Researcher: The target is inositol monophosphatase from Streptomyces: MRTWSGHRAHVTERTSTRGARTQALNPAGWPEELLTALHRQVFLMASMGCIVDLVTGRADAVVIAGPPMGYEDVAPLPVIVSEAGGRVTDLDGTSVLQGDMTVLATNGLLHEAMLDLVEGLPRSRDLHALDDAV

The starting binder is: DSKLKKELKEIMKEAKEAKKKTKDKKNIKFLKAIKKAITIAIKFHNGWLPGFIINEIKELLDYLSN

The predicted pose of the binder on its target:
Amino acid sequence: MRTWSGHRAHVTERTSTRGARTQALNPAGWPEELLTALHRQVFLMASMGCIVDLVTGRADAVVIAGPPMGYEDVAPLPVIVSEAGGRVTDLDGTSVLQGDMTVLATNGLLHEAMLDLVEGLPRSRDLHALDDAV
Amino acid sequence: DSKLKKELKEIMKEAKEAKKKTKDKKNIKFLKAIKKAITIAIKFHNGWLPGFIINEIKELLDYLSN
């Protein structure tokens, strides 16, 4: 590590989801099945600086399961993360502009494996749908 | 206008200042991406949420400035 070479924003090169340092934003209200699937495979962390950790190499992935995010929070993320060499989608692997406010942001190398890990699992929107169906 | 929009404009000013001070070409390019991200956040702002994106960008600017 250089003591003075300037700080740079770049994602990690991790290729395996086993033990991958994965930031979860506000996981306390997430569906338990989603949390369990993640806990079994990744090293799950929770902090406020989750995108910062990804693009500075302190985390390999970020998961956001939904609200209280707005478009102003999620729409800028692809520009930031892609410039650091990473990739951003929602948890279904599509654009974050789809309006469900979920985010998967990774170092890119982990992206498809992380999508597979969460495939078919409930999101925060699924908890909201249950409330509406009462 | 809204508190969120005012904070986004203040962060844009900070990003412009950081870019002027930065000599590293990759960090200049990343700061351009941050400025674009702020523009996108302003475009989609609705004034109802505390700014997740504001806090993330503030921390990134601090990281790149040191």

Modeller: Every structure and outcome here is computed, and none comes from a binding measurement.

Researcher: In the first round, does changing the binder's phenylalanine 52 to tryptophan and tyrosine 63 to lysine push affinity up or down?

Modeller: Down sharply, by prediction. Binder Phe52 sits among the target's Leu25, Cys50, Ile51, Met69, Asp73 and Leu77, while binder Tyr63 lies against target His7, Arg8 and Thr56. The variant cannot be placed reliably. Tryptophan may be too large for that mostly greasy pocket, but either change could be responsible.

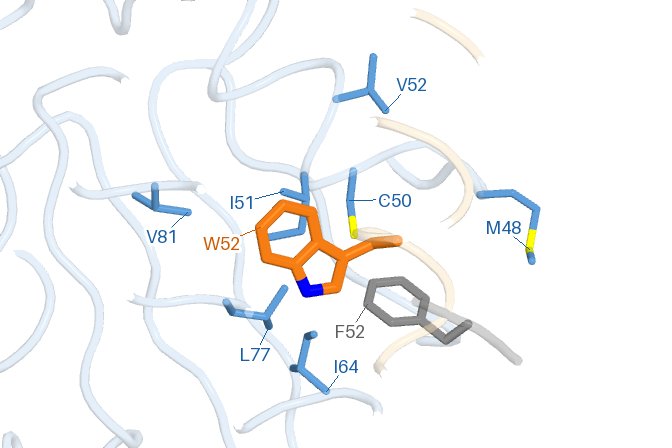
Binder phenylalanine 52 to tryptophan, overlaid on the earlier pose near target Cys50, Ile51 and Leu77, with the old side chain gray, the new orange and the target blue. The close-ups each come from a single predicted structure, whose polar contacts are dashed; only those that persist from model to model count as bonds in the text.

Researcher: I'm thinking about histidine 45 to isoleucine and asparagine 46 to arginine for the binder. Worth it?

Modeller: Probably not; binding is predicted to fall a long way. Both loop residues originally graze target Glu72. Ile45 now rests against it, while Arg46 finds no lasting partner despite its opposite charge. These contacts don't explain the fall.

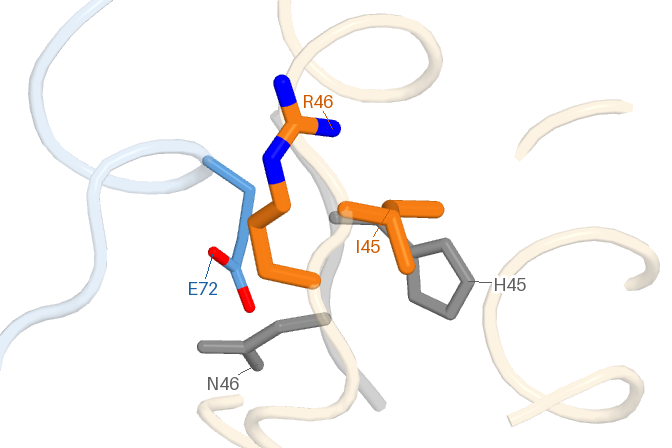
Binder histidine 45 to isoleucine and asparagine 46 to arginine, beside target Glu72.

Researcher: What's the effect of phenylalanine 52 to tyrosine with tyrosine 63 to arginine?

Modeller: Negative, and strongly so in the prediction. No dependable bound arrangement emerges. Burying a hydroxyl near target Leu25 and Ile51 may be costly, and binder Arg63 would bring positive charge toward target Arg8 where a ring used to lie.

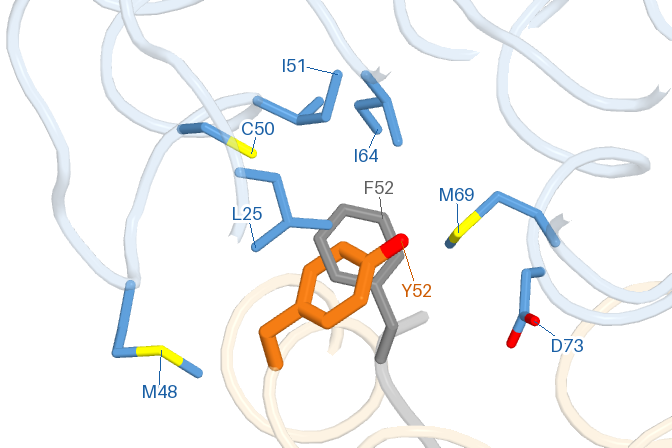
Binder phenylalanine 52 to tyrosine, among target Leu25, Ile51, Met69 and Asp73.

Researcher: With phenylalanine 44 to asparagine, glutamate 56 to serine and glutamate 59 to tryptophan, would the binder lose grip?

Modeller: Yes, its modelled grip would loosen greatly. Binder Phe44 covers target Tyr71, Glu72 and Ala75, and binder Glu56 hydrogen bonds to the backbone of target Cys50, Ile51 and Val52. Binder Glu59 only skims the surface. Serine is plausibly too short for those bonds, though the variant's position is uncertain and the three effects can't be separated.

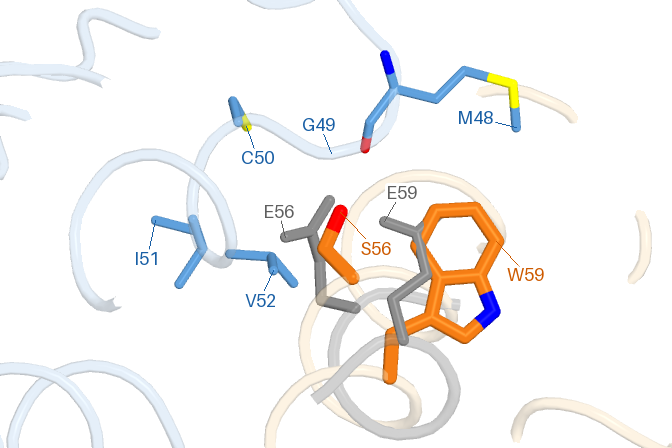
Binder glutamate 56 to serine and glutamate 59 to tryptophan, along target Met48 through Val52.

Researcher: I'd welcome your opinion on whether alanine 37 to glutamine with isoleucine 53 to leucine moves affinity up or down.

Modeller: Down, with a large predicted loss and no trustworthy pose. Binder Ala37 fits against target Pro76 and Ile80, and binder Ile53 against target Asp73 and Pro76. The binder's second and third helices converge here, perhaps leaving little room for extra bulk or different branching.

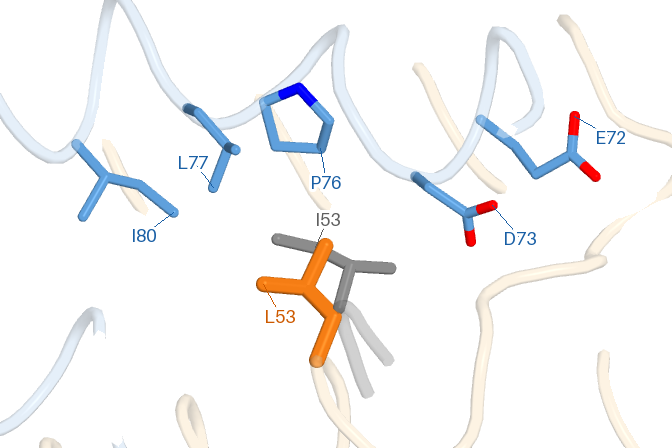
Binder isoleucine 53 to leucine, near target Asp73, Pro76 and Ile80.

Researcher: Are leucine 4 to isoleucine, asparagine 27 to serine and phenylalanine 52 to valine worth making?

Modeller: Probably not; much weaker binding is expected. Binder Val52 keeps target Met69 and Asp73 but no longer reaches Leu25, Cys50, Ile51 or Leu77, suggesting an underfilled pocket. Binder position 27 trades a hydrogen bond to target His7's backbone for contact with target Trp4, and binder Tyr63 stops packing against that histidine. Binder position 4 hardly participates either way.

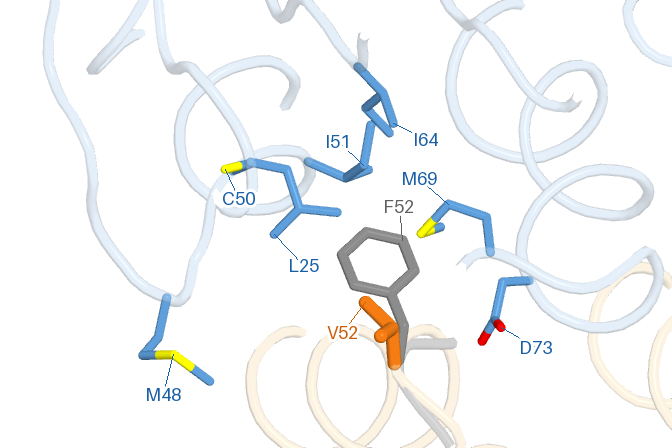
Binder phenylalanine 52 to valine, among target Leu25, Ile51, Met69 and Asp73.

Researcher: How do alanine 33 to lysine and tyrosine 63 to leucine affect binding?

Modeller: Negatively, by a wide predicted margin. Binder Lys33 keeps contact with target Glu83 and adds Val79. However, binder Leu63 only brushes the patch where tyrosine nestled and formed hydrogen bonds, and binder Phe30 loses target Ile80. A flat ring may suit position 63 better, although this round doesn't isolate it.

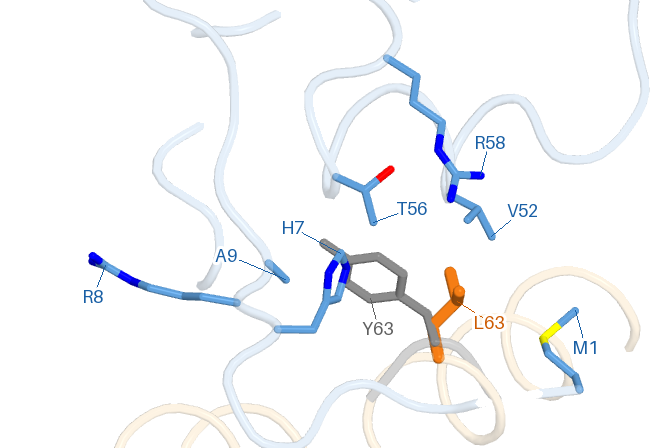
Binder tyrosine 63 to leucine, near target His7, Arg8 and Thr56.

Researcher: If a variant had alanine 41 to valine and glutamate 56 to glutamine, would it lose grip?

Modeller: No, its grip is predicted to tighten, and it becomes the parent sequence. Binder Gln56 keeps hydrogen bonds to the backbone of target Ile51 and Val52, and exchanges Cys50 for Met48. An amide can donate as well as accept, which may suit this backbone better than a charged carboxylate. Binder Val41 stays at the fringe of target Glu72 and Pro76, as alanine did, but could still contribute. Elsewhere, binder Ile34 gains target Ile80, binder Ala37 loses target Pro76, and binder Lys29 loses its salt bridge to target Glu83.

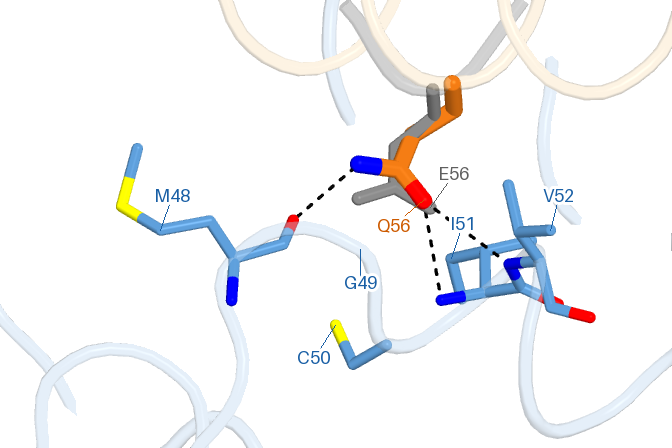
Binder glutamate 56 to glutamine, along target Met48 through Val52.

Researcher: From that parent sequence, do isoleucine 53 to valine and leucine 60 to valine send affinity up or down?

Modeller: Down, the prediction says. Binder Val53 still meets target Asp73 and Pro76 but loses the backbone hydrogen bond to Asp73. Binder Val60 reaches target Val52, whereas leucine also reaches Val55, and binder Tyr63 stops packing against target Arg8. The shorter side chains probably fit less snugly, despite gains elsewhere such as the binder's restored Lys29 salt bridge.

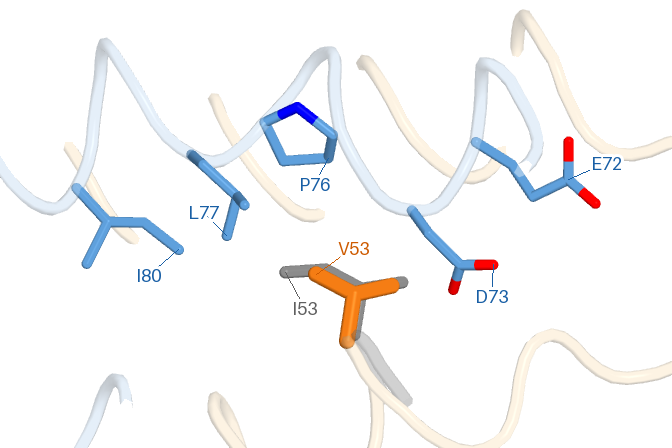
Binder isoleucine 53 to valine, near target Asp73 and Pro76.

Researcher: What about phenylalanine 44 to valine, tryptophan 48 to histidine and tyrosine 63 to phenylalanine? Worth it?

Modeller: Probably, yes. A gain in binding is predicted, and all three join the parent sequence. Binder Phe63 still lies against target His7, Arg8 and Thr56 without tyrosine's hydrogen bonds, suggesting the ring matters more than the hydroxyl. Binder Val44 touches target Tyr71 and Glu72, where the outgoing phenylalanine touches only Tyr71, and binder Val41 settles onto target Pro76. Binder position 48 has no persistent contact before or after. No single change can take the credit.

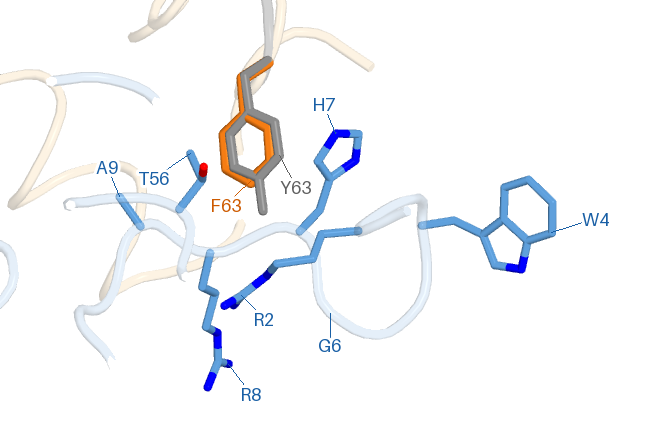
Binder tyrosine 63 to phenylalanine, near target His7, Arg8 and Thr56.

Researcher: What's the effect of lysine 29 to arginine, histidine 45 to alanine and proline 50 to serine?

Modeller: Neutral, as modelled, so the parent sequence stays. Binder Arg29 forms a salt bridge with target Glu83, as lysine does in the current parent. Binder Ala45 grazes target Glu72 just as histidine does. Binder position 50 swaps packing against that glutamate for a hydrogen bond to target Asp73, possibly an even trade.

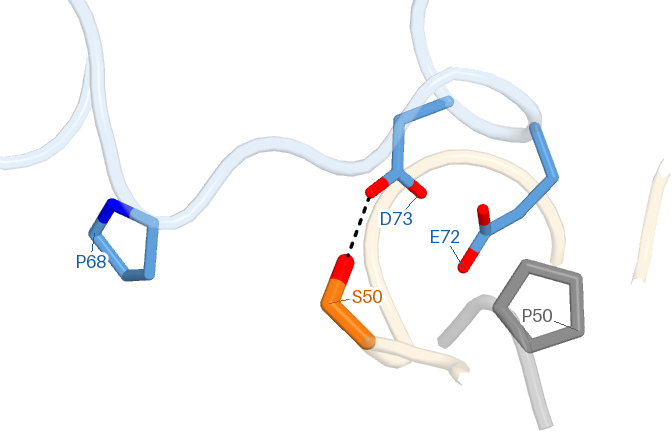
Binder proline 50 to serine, near target Pro68, Glu72 and Asp73.

Researcher: Would alanine 37 to leucine, asparagine 46 to histidine and isoleucine 53 to leucine cost the binder its grip?

Modeller: Yes, its grip is expected to loosen drastically, with no convincing placement. In the parent sequence, Ala37 touches target Ile80, Ile53 meets target Asp73 and Pro76, and Asn46 is peripheral. Crowding is again plausible, but both rounds enlarging position 37 also carry Leu53, so the cause is unresolved.

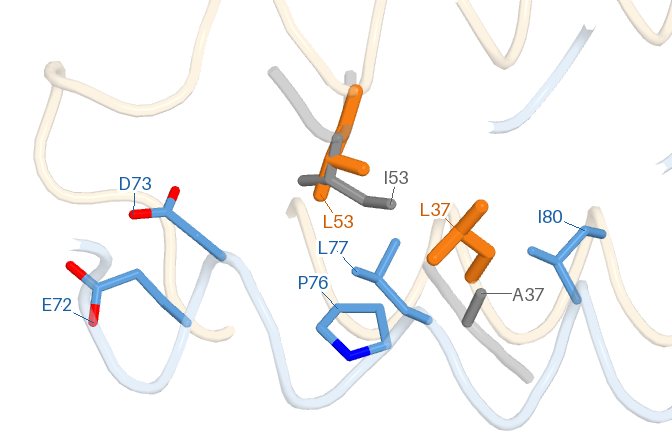
Binder isoleucine 53 to leucine and alanine 37 to leucine, near target Asp73, Pro76 and Ile80.

Researcher: Which way does affinity go with lysine 26 to serine, phenylalanine 30 to methionine and asparagine 46 to glycine?

Modeller: Neither direction, it seems from the prediction, and none is kept. Binder Met30 covers target Ala9, Ile80, Glu83 and Ala84, as phenylalanine does. Binder Ser26 removes a positive charge beside target Arg8 but also gives up packing there, and those effects may cancel. Binder Gly46 loses a marginal contact, and binder Leu60 slips off target Val52.

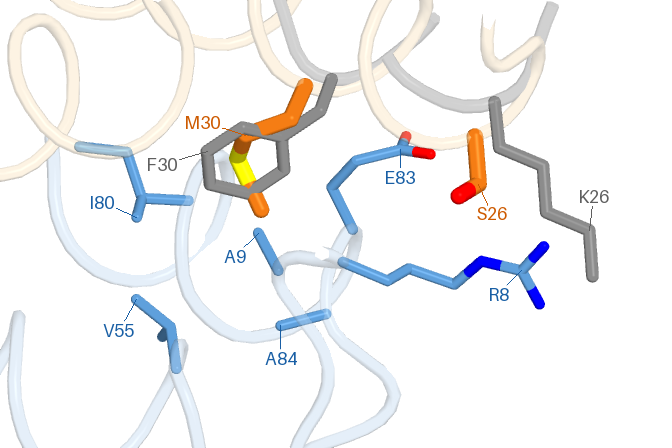
Binder phenylalanine 30 to methionine and lysine 26 to serine, near target Arg8, Ala9, Ile80 and Glu83.

Researcher: I'm considering phenylalanine 30 to asparagine with leucine 60 to histidine. Worth it?

Modeller: Probably not; predicted binding drops steeply, and the variant has no reliable pose. Both changes put polar groups against largely nonpolar target surfaces, around Ala9 and Ile80 for the first and Val52 and Val55 for the second. They may shed water without finding hydrogen bonds in return.

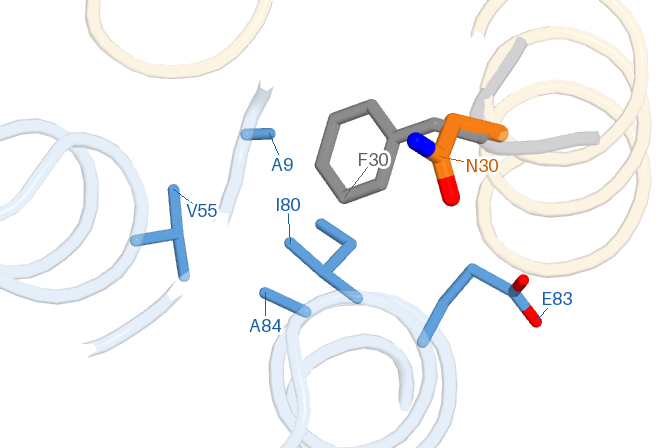
Binder phenylalanine 30 to asparagine, overlaid on the earlier pose near target Ala9, Ile80 and Ala84.

Researcher: What verdict describes the effect of lysine 29 to tyrosine, phenylalanine 52 to lysine and phenylalanine 63 to tyrosine?

Modeller: Negative, heavily so as computed, and the bound position is uncertain. Binder Lys52 would put a charge in the greasy pocket, and binder Tyr29 cannot form a salt bridge with target Glu83. Since the starting binder accommodates Tyr63, I suspect those two, especially the buried charge.

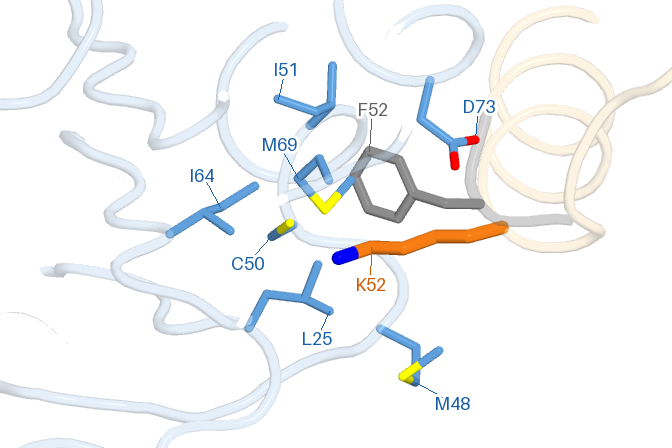
Binder phenylalanine 52 to lysine, overlaid on the earlier pose among target Leu25, Ile51, Met69 and Asp73.

Researcher: If lysine 29 to arginine were paired with phenylalanine 30 to methionine, would the binder lose grip?

Modeller: No, its predicted grip stays about the same, and the parent sequence stands. Binder Arg29 preserves the salt bridge to target Glu83, and binder Met30 preserves the ring's contacts, though binder Leu60 again loses target Val52. Keeping the charge at one position and nonpolar bulk at the other appears sufficient.

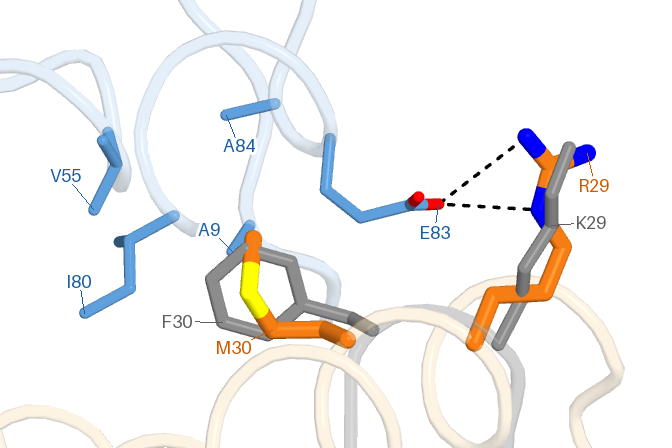
Binder phenylalanine 30 to methionine and lysine 29 to arginine, near target Ala9, Ile80 and Glu83.

Researcher: Do phenylalanine 30 to tyrosine, alanine 37 to glycine and phenylalanine 63 to serine push affinity up or down?

Modeller: Down, according to the prediction. Binder Tyr30 keeps its packing and adds a hydrogen bond to target Ile80's backbone. But binder Gly37 loses that isoleucine, binder Ser63 barely reaches the target, and binder Asp24 loses a salt bridge with target Arg8. Those losses, perhaps with glycine weakening the helix, seem to outweigh new contacts elsewhere with target Ala9 and Ile80.

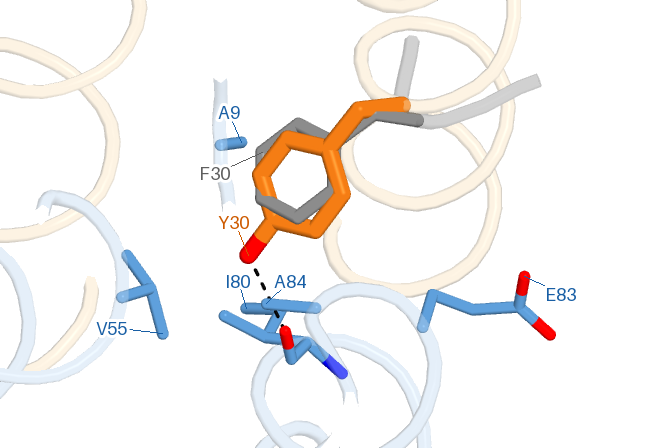
Binder phenylalanine 30 to tyrosine, near target Ala9, Ile80, Glu83 and Ala84.

Researcher: Which design comes out best overall?

Modeller: The one carrying alanine 41 to valine, phenylalanine 44 to valine, tryptophan 48 to histidine, glutamate 56 to glutamine and tyrosine 63 to phenylalanine. It is predicted to bind better than the start, with a confidently modelled interface.

Its sequence is: DSKLKKELKEIMKEAKEAKKKTKDKKNIKFLKAIKKAITIVIKVHNGHLPGFIINQIKELLDFLSN

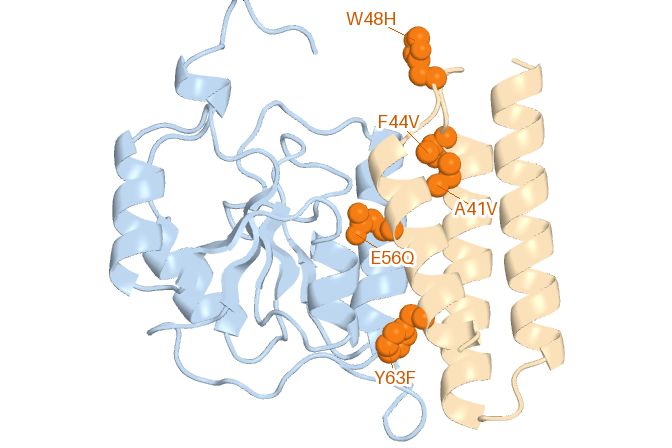
The final complex, with the target pale blue, the binder pale orange and side chains that differ from the start as orange spheres.

Researcher: What does this target want from a binder?

Modeller: The predictions favor a closely fitted, mostly nonpolar face on the binder's second and third helices, though the changes come in groups, so each preference is an inference.

On the third helix, they favor phenylalanine at 52 for the pocket lined by target Leu25, Ile51 and Met69, and isoleucine at 53 against target Asp73 and Pro76. Glutamine at 56 supplies hydrogen bonds to the target's backbone, leucine at 60 spans target Val52 and Val55, and an aromatic ring at 63 lies along target His7 and Arg8.

On the second helix, they favor phenylalanine or methionine at 30 and alanine at 37, both against target Ile80, with lysine or arginine at 29 facing target Glu83. The binder's Ile40, Val41 and Val44 extend that face over target Tyr71, Glu72, Ala75 and Pro76.

They argue against resizing binder position 52 or making it polar, shortening 53 and 60 together, enlarging 37 alongside Leu53, putting polar residues at 30 and 60, and removing the ring at 63. The binder's loop at 45 and 46 tolerates alanine and glycine respectively, yet isoleucine with arginine there is predicted to weaken binding greatly, so even lightly engaged positions need care.